# Fitting a minibinder to a Quillaja Kunitz trypsin inhibitor

The target is a Kunitz trypsin inhibitor from Quillaja saponaria: MENTTSPLLLSLSCFLILFAFTTKPGFVAAAQEVVDTDGEPLRWFTNYYVLPHIWGPTGGGLSLGTHNNKSCPLYVTKEISEIESGLPVRFSPVFSKLPIVTPSADLTIQTTAITVCIESLVWRLVKESSGLWFVGTNGVKSPGTDGITSTFKIEKSDQLWGYNLVFCPRLDVPTLCKGLGTHESGYLALGDDIKPYTFVFRKAPSPRASSKYIETVA

The starting binder has 67 residues: SSDELEEEYQQLQREYQEVLAVKEEFKQRVAEDPDHEDNRLMLSLAKDIAKSYLRKMKKKKEEMENQ

Predicted starting complex, target first:
Amino acid sequence: MENTTSPLLLSLSCFLILFAFTTKPGFVAAAQEVVDTDGEPLRWFTNYYVLPHIWGPTGGGLSLGTHNNKSCPLYVTKEISEIESGLPVRFSPVFSKLPIVTPSADLTIQTTAITVCIESLVWRLVKESSGLWFVGTNGVKSPGTDGITSTFKIEKSDQLWGYNLVFCPRLDVPTLCKGLGTHESGYLALGDDIKPYTFVFRKAPSPRASSKYIETVA
Amino acid sequence: SSDELEEEYQQLQREYQEVLAVKEEFKQRVAEDPDHEDNRLMLSLAKDIAKSYLRKMKKKKEEMENQ
């Protein structure tokens, strides 16, 4: 019995495998990558400034500041001056095994800076005595309920260029997901009266190469 | 239209029930481990979101009655 697999049929099979591979969910996920301002994929454990999607009078990048006249722990704030990029952050995966950040992946966020505070600079949702919800620090990188208030996501914004930072404590209950925006005081916040803000990510140098330090006094 | 308002109200009701289920879950977690700060914070968040949905449903119901 002659073999029916000619070189043409084997070549066609290779093309079909290549097309299937290139149109796999992995390719779709790559097209849905989170990208920095250079169009490169966002990578875990890499320093990025978190900037407003439109450069203008709404202020600058995300940084850290004091709150309630306390030197520590620090809270996530937006720079008043639009020319200030703020402080870089690093994104860490909770579950993803991919080398790049994808939309909706559970992650932690850590500001990379040198401060005199002993608390971690991992972002954490906190409730103020006023009833407002701000993003502070002193979070933990832990799966499950021990780290639930430190777990965020990056989602594509309804805006043409950029992303929302989202607090989504229950993947199976998207109704609890709230986009982060800035409160009129300049703190990063969530709530009914907080419109989610659109950010972009610019790759930053190592914090050791930066001349910028955070003062822990008001 | 009244059909759009009714659908919006029903969607709010479905979402409200989802939030109540999470609230009940964290109420139990707090009862089992009262010192767990993140469980307390999550219960407080679920309560705030539930109140927000009650307010939205009341407002939507008033809109439907004023058609």

## The site

Binder helix 1 lies along target Arg170, Val173, Thr175 and Leu176. Helix 2 runs from target Arg124 and the Thr145–Thr149 segment, across Trp133 and Phe167, toward Lys178 and Asp192. Throughout, residues numbered above 100 are the target's and the rest are the binder's.

Every structure and outcome here is a model's prediction, untested in the laboratory. Each step makes substitutions in the incumbent, the best design so far, and is judged against it.

## The start of helix 2 and its neighbours

Problem 1. Binder Asn39 only grazes target Thr145. Is predicted binding gained or reduced with p.Asn39Phe?

Solution. Gained, and this design becomes the incumbent. Phe39 also only grazes Thr145, while Met42 loses Phe167, so the contacts leave the gain unexplained.

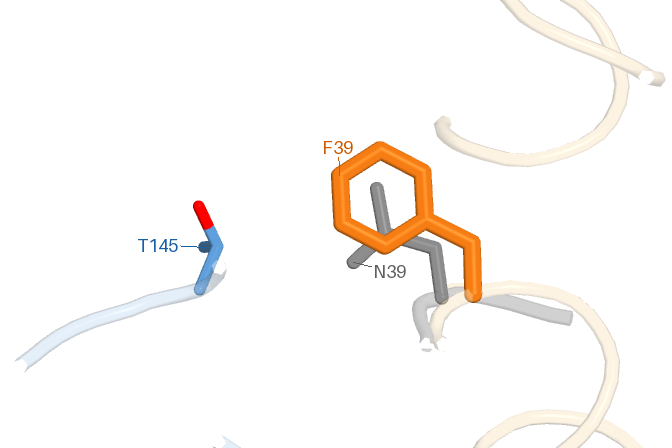
The substitution p.Asn39Phe beside Thr145, with the old side chain in gray, the new in orange and target residues in blue. In every panel, a dashed line is a polar contact in that particular model; only those that persist from model to model count as bonds in the text.

Problem 2. Val22 rests on Val173 and Leu176. Asp38 forms a salt bridge with Arg124, touches Ile148 and hydrogen-bonds to Thr149. Are p.Val22Phe and p.Asp38Lys bad news for predicted binding?

Solution. Yes, very bad news, and the incumbent stays. The model cannot place this binder with confidence. Lysine may repel Arg124, or phenylalanine may crowd the valine's spot; the pair cannot tell us which.

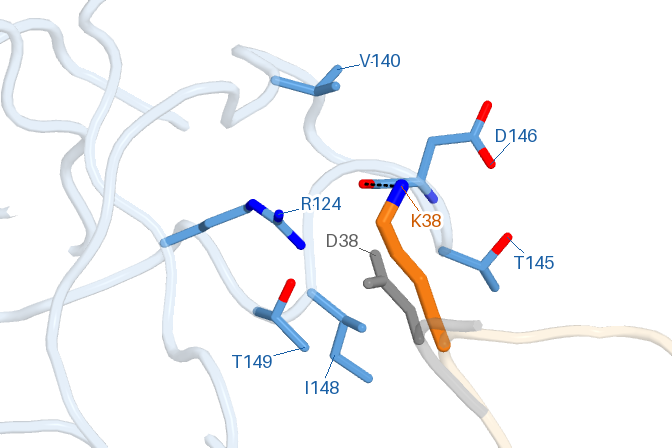
The substitution p.Asp38Lys among target Arg124, Thr145, Asp146, Ile148 and Thr149.

Problem 3. Glu18 hydrogen-bonds to Thr175, and Arg29 has no lasting target contact. Will p.Glu18Asp and p.Arg29Trp let the modelled binder engage more strongly?

Solution. No, about as strongly, so neither is kept. The shorter Asp18 trades the hydrogen bond for contact with Val173, and Trp29 reaches Thr145 and Ile148. Gains and losses may cancel.

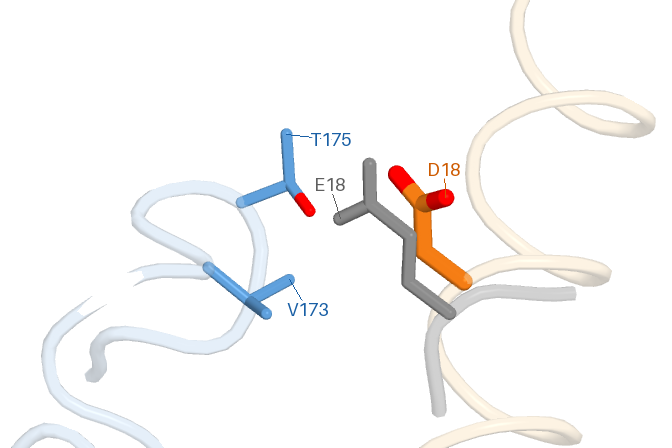
The substitution p.Glu18Asp near target Val173 and Thr175.

Problem 4. Asp38 sits against Arg124, Ile148 and Thr149, while Ala46 makes no steady contact. Could p.Asp38Glu and p.Ala46Leu give a tighter predicted hold?

Solution. Yes, a tighter hold, and both enter the incumbent. Glu38 keeps the salt bridge and adds hydrogen bonds to the backbone of Ile148 and Thr149. Leu46 settles against Pro169 and Leu176, a nonpolar surface that alanine seems too short to cover. Either change could be responsible.

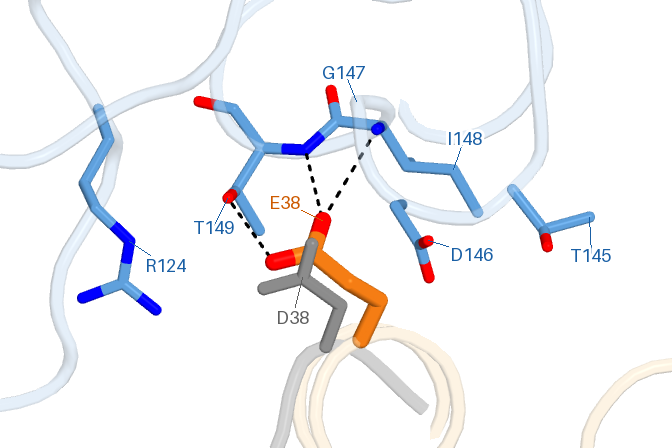
The substitution p.Asp38Glu beside target Arg124 and the Thr145–Thr149 segment.

Problem 5. Glu38 links Arg124 with the Ile148–Thr149 backbone, and Met42 lies against Ile148, Phe167 and Pro169. Is predicted binding gained or reduced with p.Glu38Asp and p.Met42Tyr?

Solution. Greatly reduced, and both are discarded. Asp38 keeps the backbone bonds but loses Arg124. Tyr42 adds a hydrogen bond to the Pro169 backbone, yet helix 1 loses its Glu18–Thr175 and Glu25–Arg170 links. A rigid ring may fit poorly where flexible methionine adapts.

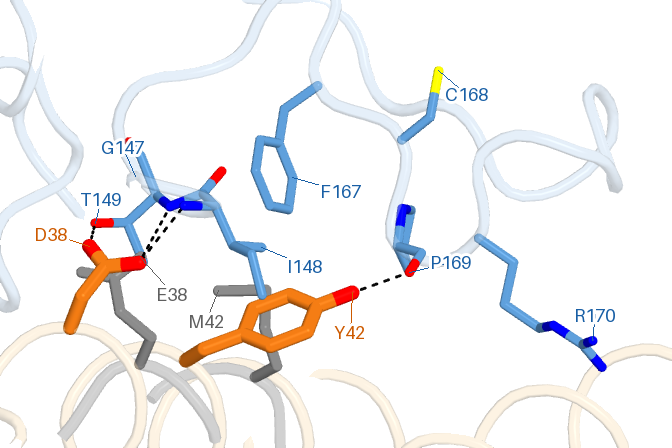
The substitutions p.Glu38Asp and p.Met42Tyr near target Ile148, Thr149, Phe167 and Pro169.

Problem 6. Glu38 has those same partners, and Ile49 touches Lys178. Are p.Glu38Asp and p.Ile49Tyr bad news for predicted binding?

Solution. No, neither good nor bad, and the incumbent stands. Asp38 retains both Arg124 and the backbone bonds, and Tyr49 still touches Lys178. Since aspartate is tolerated here, Tyr42 is the likelier cause of the previous loss.

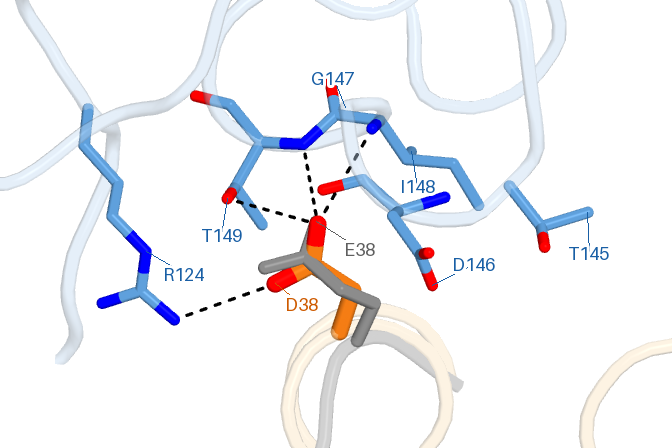
The substitution p.Glu38Asp with target Arg124, Asp146, Ile148 and Thr149.

## Along the two helices

Problem 7. Glu15 leans on Thr175, and Arg29 brushes Thr145. Will p.Glu15Arg and p.Arg29Gly let the modelled binder engage more strongly?

Solution. No, about as strongly, and they are set aside. Arg15 still leans on Thr175, while Gly29 has no steady partner. With even a charge reversal tolerated, these positions appear peripheral.

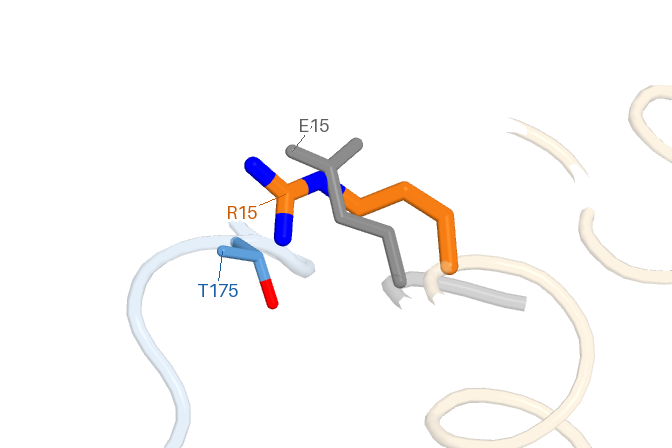
The substitution p.Glu15Arg next to target Thr175.

Problem 8. Leu41 nestles against Trp133 and Thr149. Could p.Leu41Trp give a tighter predicted hold?

Solution. No, a much looser hold, so leucine stays. Trp41 keeps those partners and also presses on Arg124, while the Glu38–Arg124 bridge and the Leu46–Leu176 contact disappear. The large indole probably crowds this spot and disturbs the seating of helix 2.

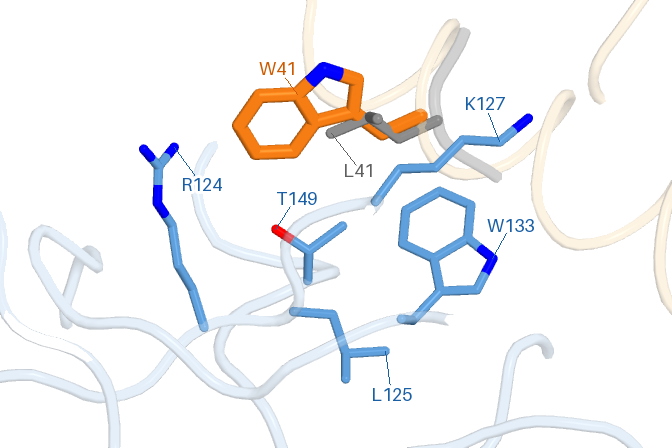
The substitution p.Leu41Trp among target Arg124, Lys127, Trp133 and Thr149.

Problem 9. In the incumbent, Phe39 now lies against Thr145 and Ile148, and Arg55 pairs with Asp192. Is predicted binding gained or reduced with p.Phe39Asn and p.Arg55Asp?

Solution. Reduced, and the incumbent is retained. Neither new residue holds a target contact, and Glu37 loses Arg124. Both changes plausibly cost something: one undoes step 1, and the other puts an acid near acidic Asp192.

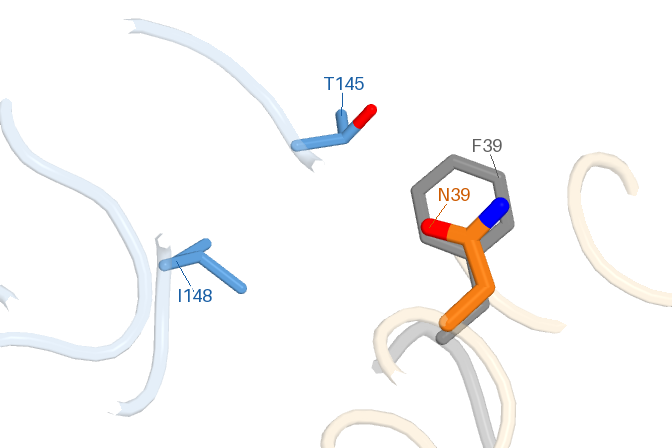
The substitution p.Phe39Asn near target Thr145 and Ile148.

Problem 10. Ser52 hydrogen-bonds to Asp192, and Lys56 sits near the similarly charged Lys178. Are p.Ser52Pro and p.Lys56Tyr bad news for predicted binding?

Solution. No, neither good nor bad, and neither is adopted. Pro52 merely touches Asp192, while Tyr56 takes over the hydrogen bonding. Relief from charge repulsion may offset the usual cost of proline in a helix.

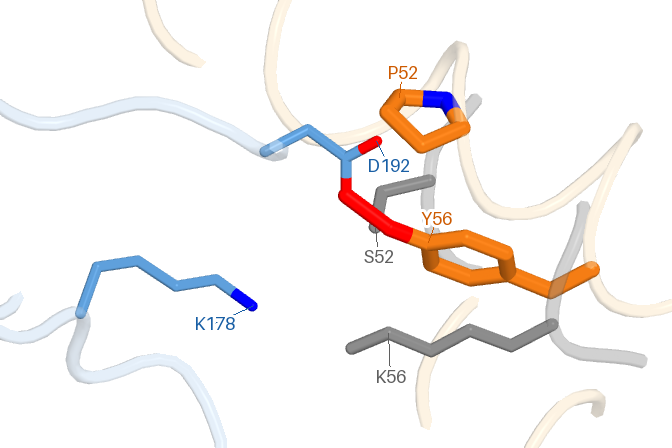
The substitutions p.Ser52Pro and p.Lys56Tyr near target Lys178 and Asp192.

Problem 11. Glu38 contacts Arg124, Asp146, Ile148 and Thr149, and Arg55 pairs with Asp192. Will p.Glu38Asp and p.Arg55Glu let the modelled binder engage more strongly?

Solution. No, less strongly, so the incumbent remains. Asp38 keeps the salt bridge and hydrogen bonds, but Glu55 finds no partner. Read with steps 6 and 9, this suggests that Asp192 favors a positive residue at position 55.

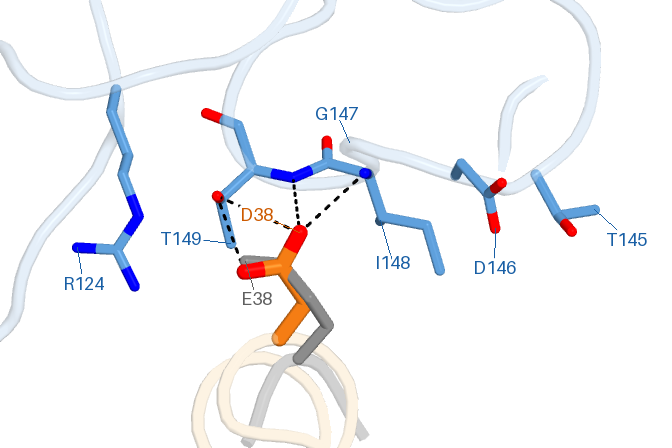
The substitution p.Glu38Asp facing target Arg124, Ile148 and Thr149.

## Around Trp133, Arg170 and Thr149

Problem 12. Phe26 touches Arg170, and Leu45 covers Trp133, Phe167 and Pro169. Could p.Phe26Tyr and p.Leu45Tyr give a tighter predicted hold?

Solution. Yes, a tighter hold, making this the incumbent. Tyr45 stays against Trp133 and Phe167 and hydrogen-bonds to the Leu176 backbone, while Tyr26 only skims Ile148 and Arg170. Asp48 gains a bond to the Gly131 backbone, though Glu38 loses Arg124. Tyr45, combining aromatic packing with a polar anchor, seems the likelier contributor, but it is not tried alone.

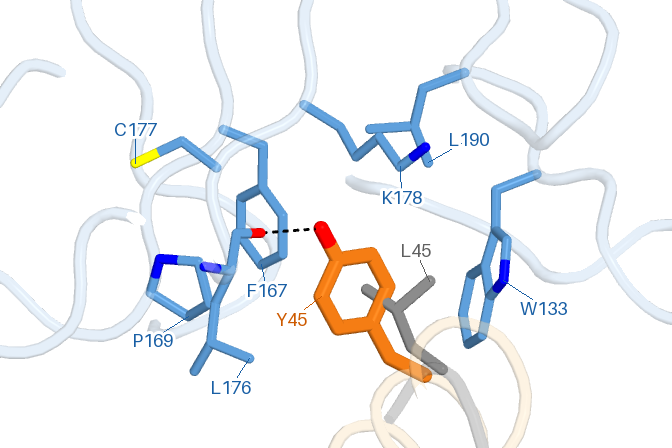
The substitution p.Leu45Tyr among target Trp133, Phe167, Pro169 and Leu176.

Problem 13. Glu25 pairs with Arg170, while Glu38 touches Thr145 and Asp146 and bonds to the Ile148–Thr149 backbone. Is predicted binding gained or reduced with p.Glu25Asn and p.Glu38Asp?

Solution. Reduced, and both are dropped. Asp38 regains Arg124 but gives up the backbone bonds. Asn25 has no partner, and Val22 lets go of Arg170, Val173 and Leu176. The lost Glu25 bridge may have steadied helix 1, though Asp38 could share the blame.

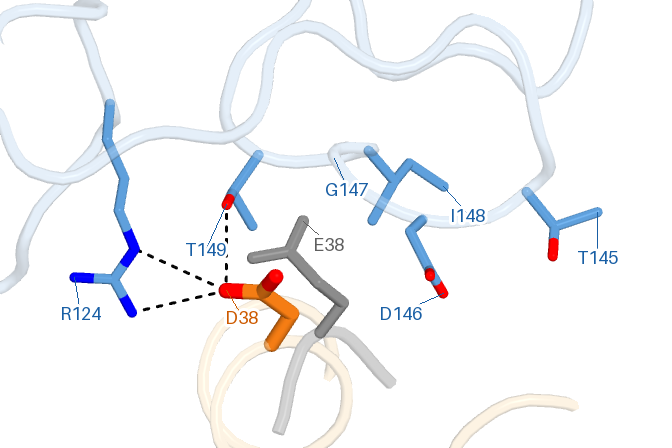
The substitution p.Glu38Asp beside target Arg124 and residues Thr145 to Thr149.

Problem 14. Glu25 pairs with Arg170, and Ser44 hydrogen-bonds to Lys127 and touches Trp133. Are p.Glu25Pro and p.Ser44Arg bad news for predicted binding?

Solution. Yes, bad news, and the incumbent holds. Pro25 loses the bridge and may strain its helix, and again Val22 slips from Arg170 and Val173. Arg44 touches Lys127 and Trp133 without the hydrogen bond, bringing positive charges together. Either could account for the decline.

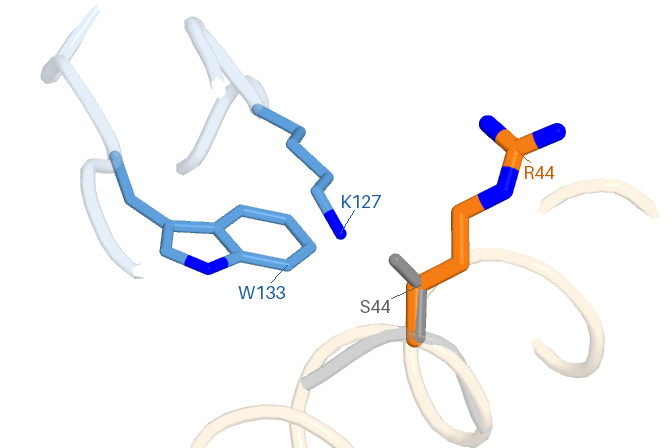
The substitution p.Ser44Arg beside target Lys127 and Trp133.

Problem 15. Glu38 lies along Thr145 and Asp146, hydrogen-bonding to Thr149 and the Ile148–Thr149 backbone. Will p.Glu38Gln let the modelled binder engage more strongly?

Solution. No, about as strongly, so glutamate stays. Gln38 preserves those contacts and bonds. In this incumbent, hydrogen bonding seems to matter more than negative charge at position 38.

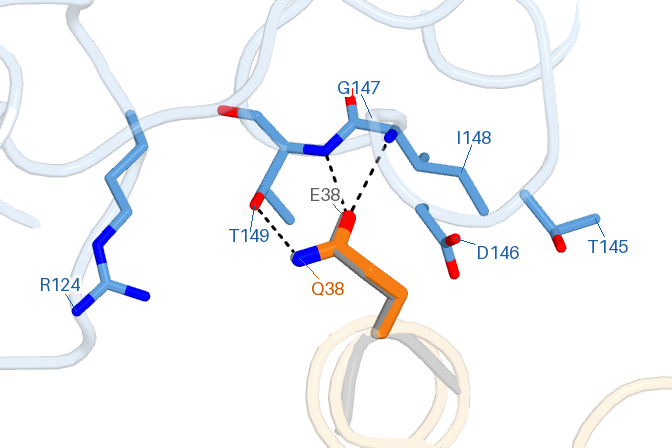
The substitution p.Glu38Gln with target Thr145, Asp146, Ile148 and Thr149.

Problem 16. Asp48 forms a salt bridge with Lys127 and hydrogen-bonds to Trp133 and the Gly131 backbone. Could p.Asp48Asn give a tighter predicted hold?

Solution. No, a looser hold, and aspartate is kept. Asn48 loses that whole network and only brushes Gly131. The two side chains are nearly the same size, so the charged carboxylate is probably what this spot requires.

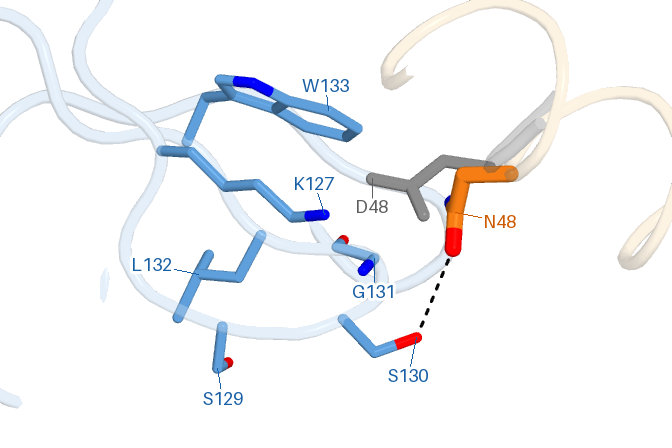
The substitution p.Asp48Asn near target Lys127, Gly131 and Trp133.

Problem 17. Glu38 bonds to the Ile148–Thr149 backbone, while Tyr45 lies on Trp133 and Phe167 and bonds to the Leu176 backbone. Is predicted binding gained or reduced with p.Glu38Phe and p.Tyr45Asp?

Solution. Greatly reduced, leaving the incumbent in place. The binder shifts: Phe38 meets Trp133, Ile148, Thr149 and Phe167, Asp45 turns to Lys127 and Trp133, and His36 loses Thr145 and Asp146. A ring at a polar spot and a charge at an aromatic one probably make the original pose hard to keep.

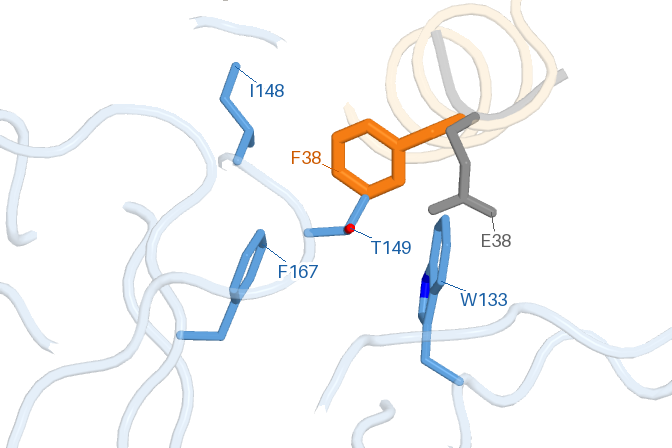
The substitution p.Glu38Phe near target Trp133, Ile148, Thr149 and Phe167, with the old binder laid onto the new pose.

## The interface as a whole

The best design comes from step 12 and carries p.Phe26Tyr, p.Asp38Glu, p.Asn39Phe, p.Leu45Tyr and p.Ala46Leu. It is predicted to bind far better than the start, with a confidently modelled interface.

Its sequence is: SSDELEEEYQQLQREYQEVLAVKEEYKQRVAEDPDHEEFRLMLSYLKDIAKSYLRKMKKKKEEMENQ

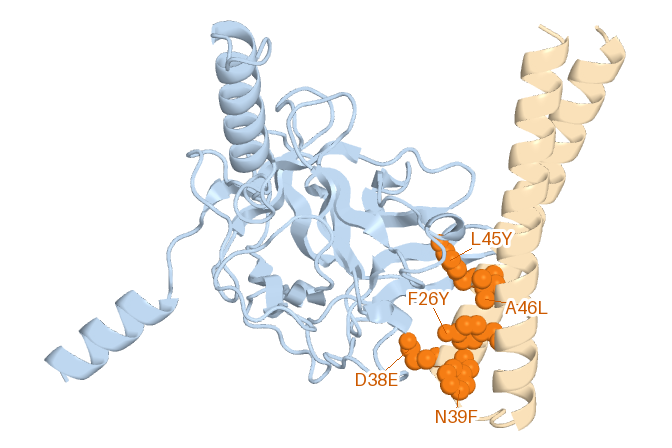
The whole final complex, with the target in pale blue, the binder in pale orange and side chains that differ from the start as orange spheres.

The predictions favor a largely nonpolar centre on helix 2: leucine at 41 against target Trp133, flexible methionine at 42 against Ile148 and Pro169, tyrosine at 45 over Trp133 and Phe167, and leucine at 46 against Leu176. Phenylalanine at 39 is favored beside Thr145. Several of these preferences rest on paired substitutions and remain tentative.

Around that centre, the predictions favor matched polar groups. Position 38 suits glutamate or glutamine, bonding to the Ile148–Thr149 backbone, and position 48 wants aspartate for Lys127. Less certainly, glutamate at 25 suits Arg170 and arginine at 55 suits Asp192. Positions 15, 18, 29, 49, 52 and 56 look more forgiving.

The clearest changes to avoid are tryptophan at 41 and asparagine at 48. Paired steps also caution against lysine or phenylalanine at 38, rings at 22 or 42, arginine at 44, acids at 45 or 55, and removing the acid at 25.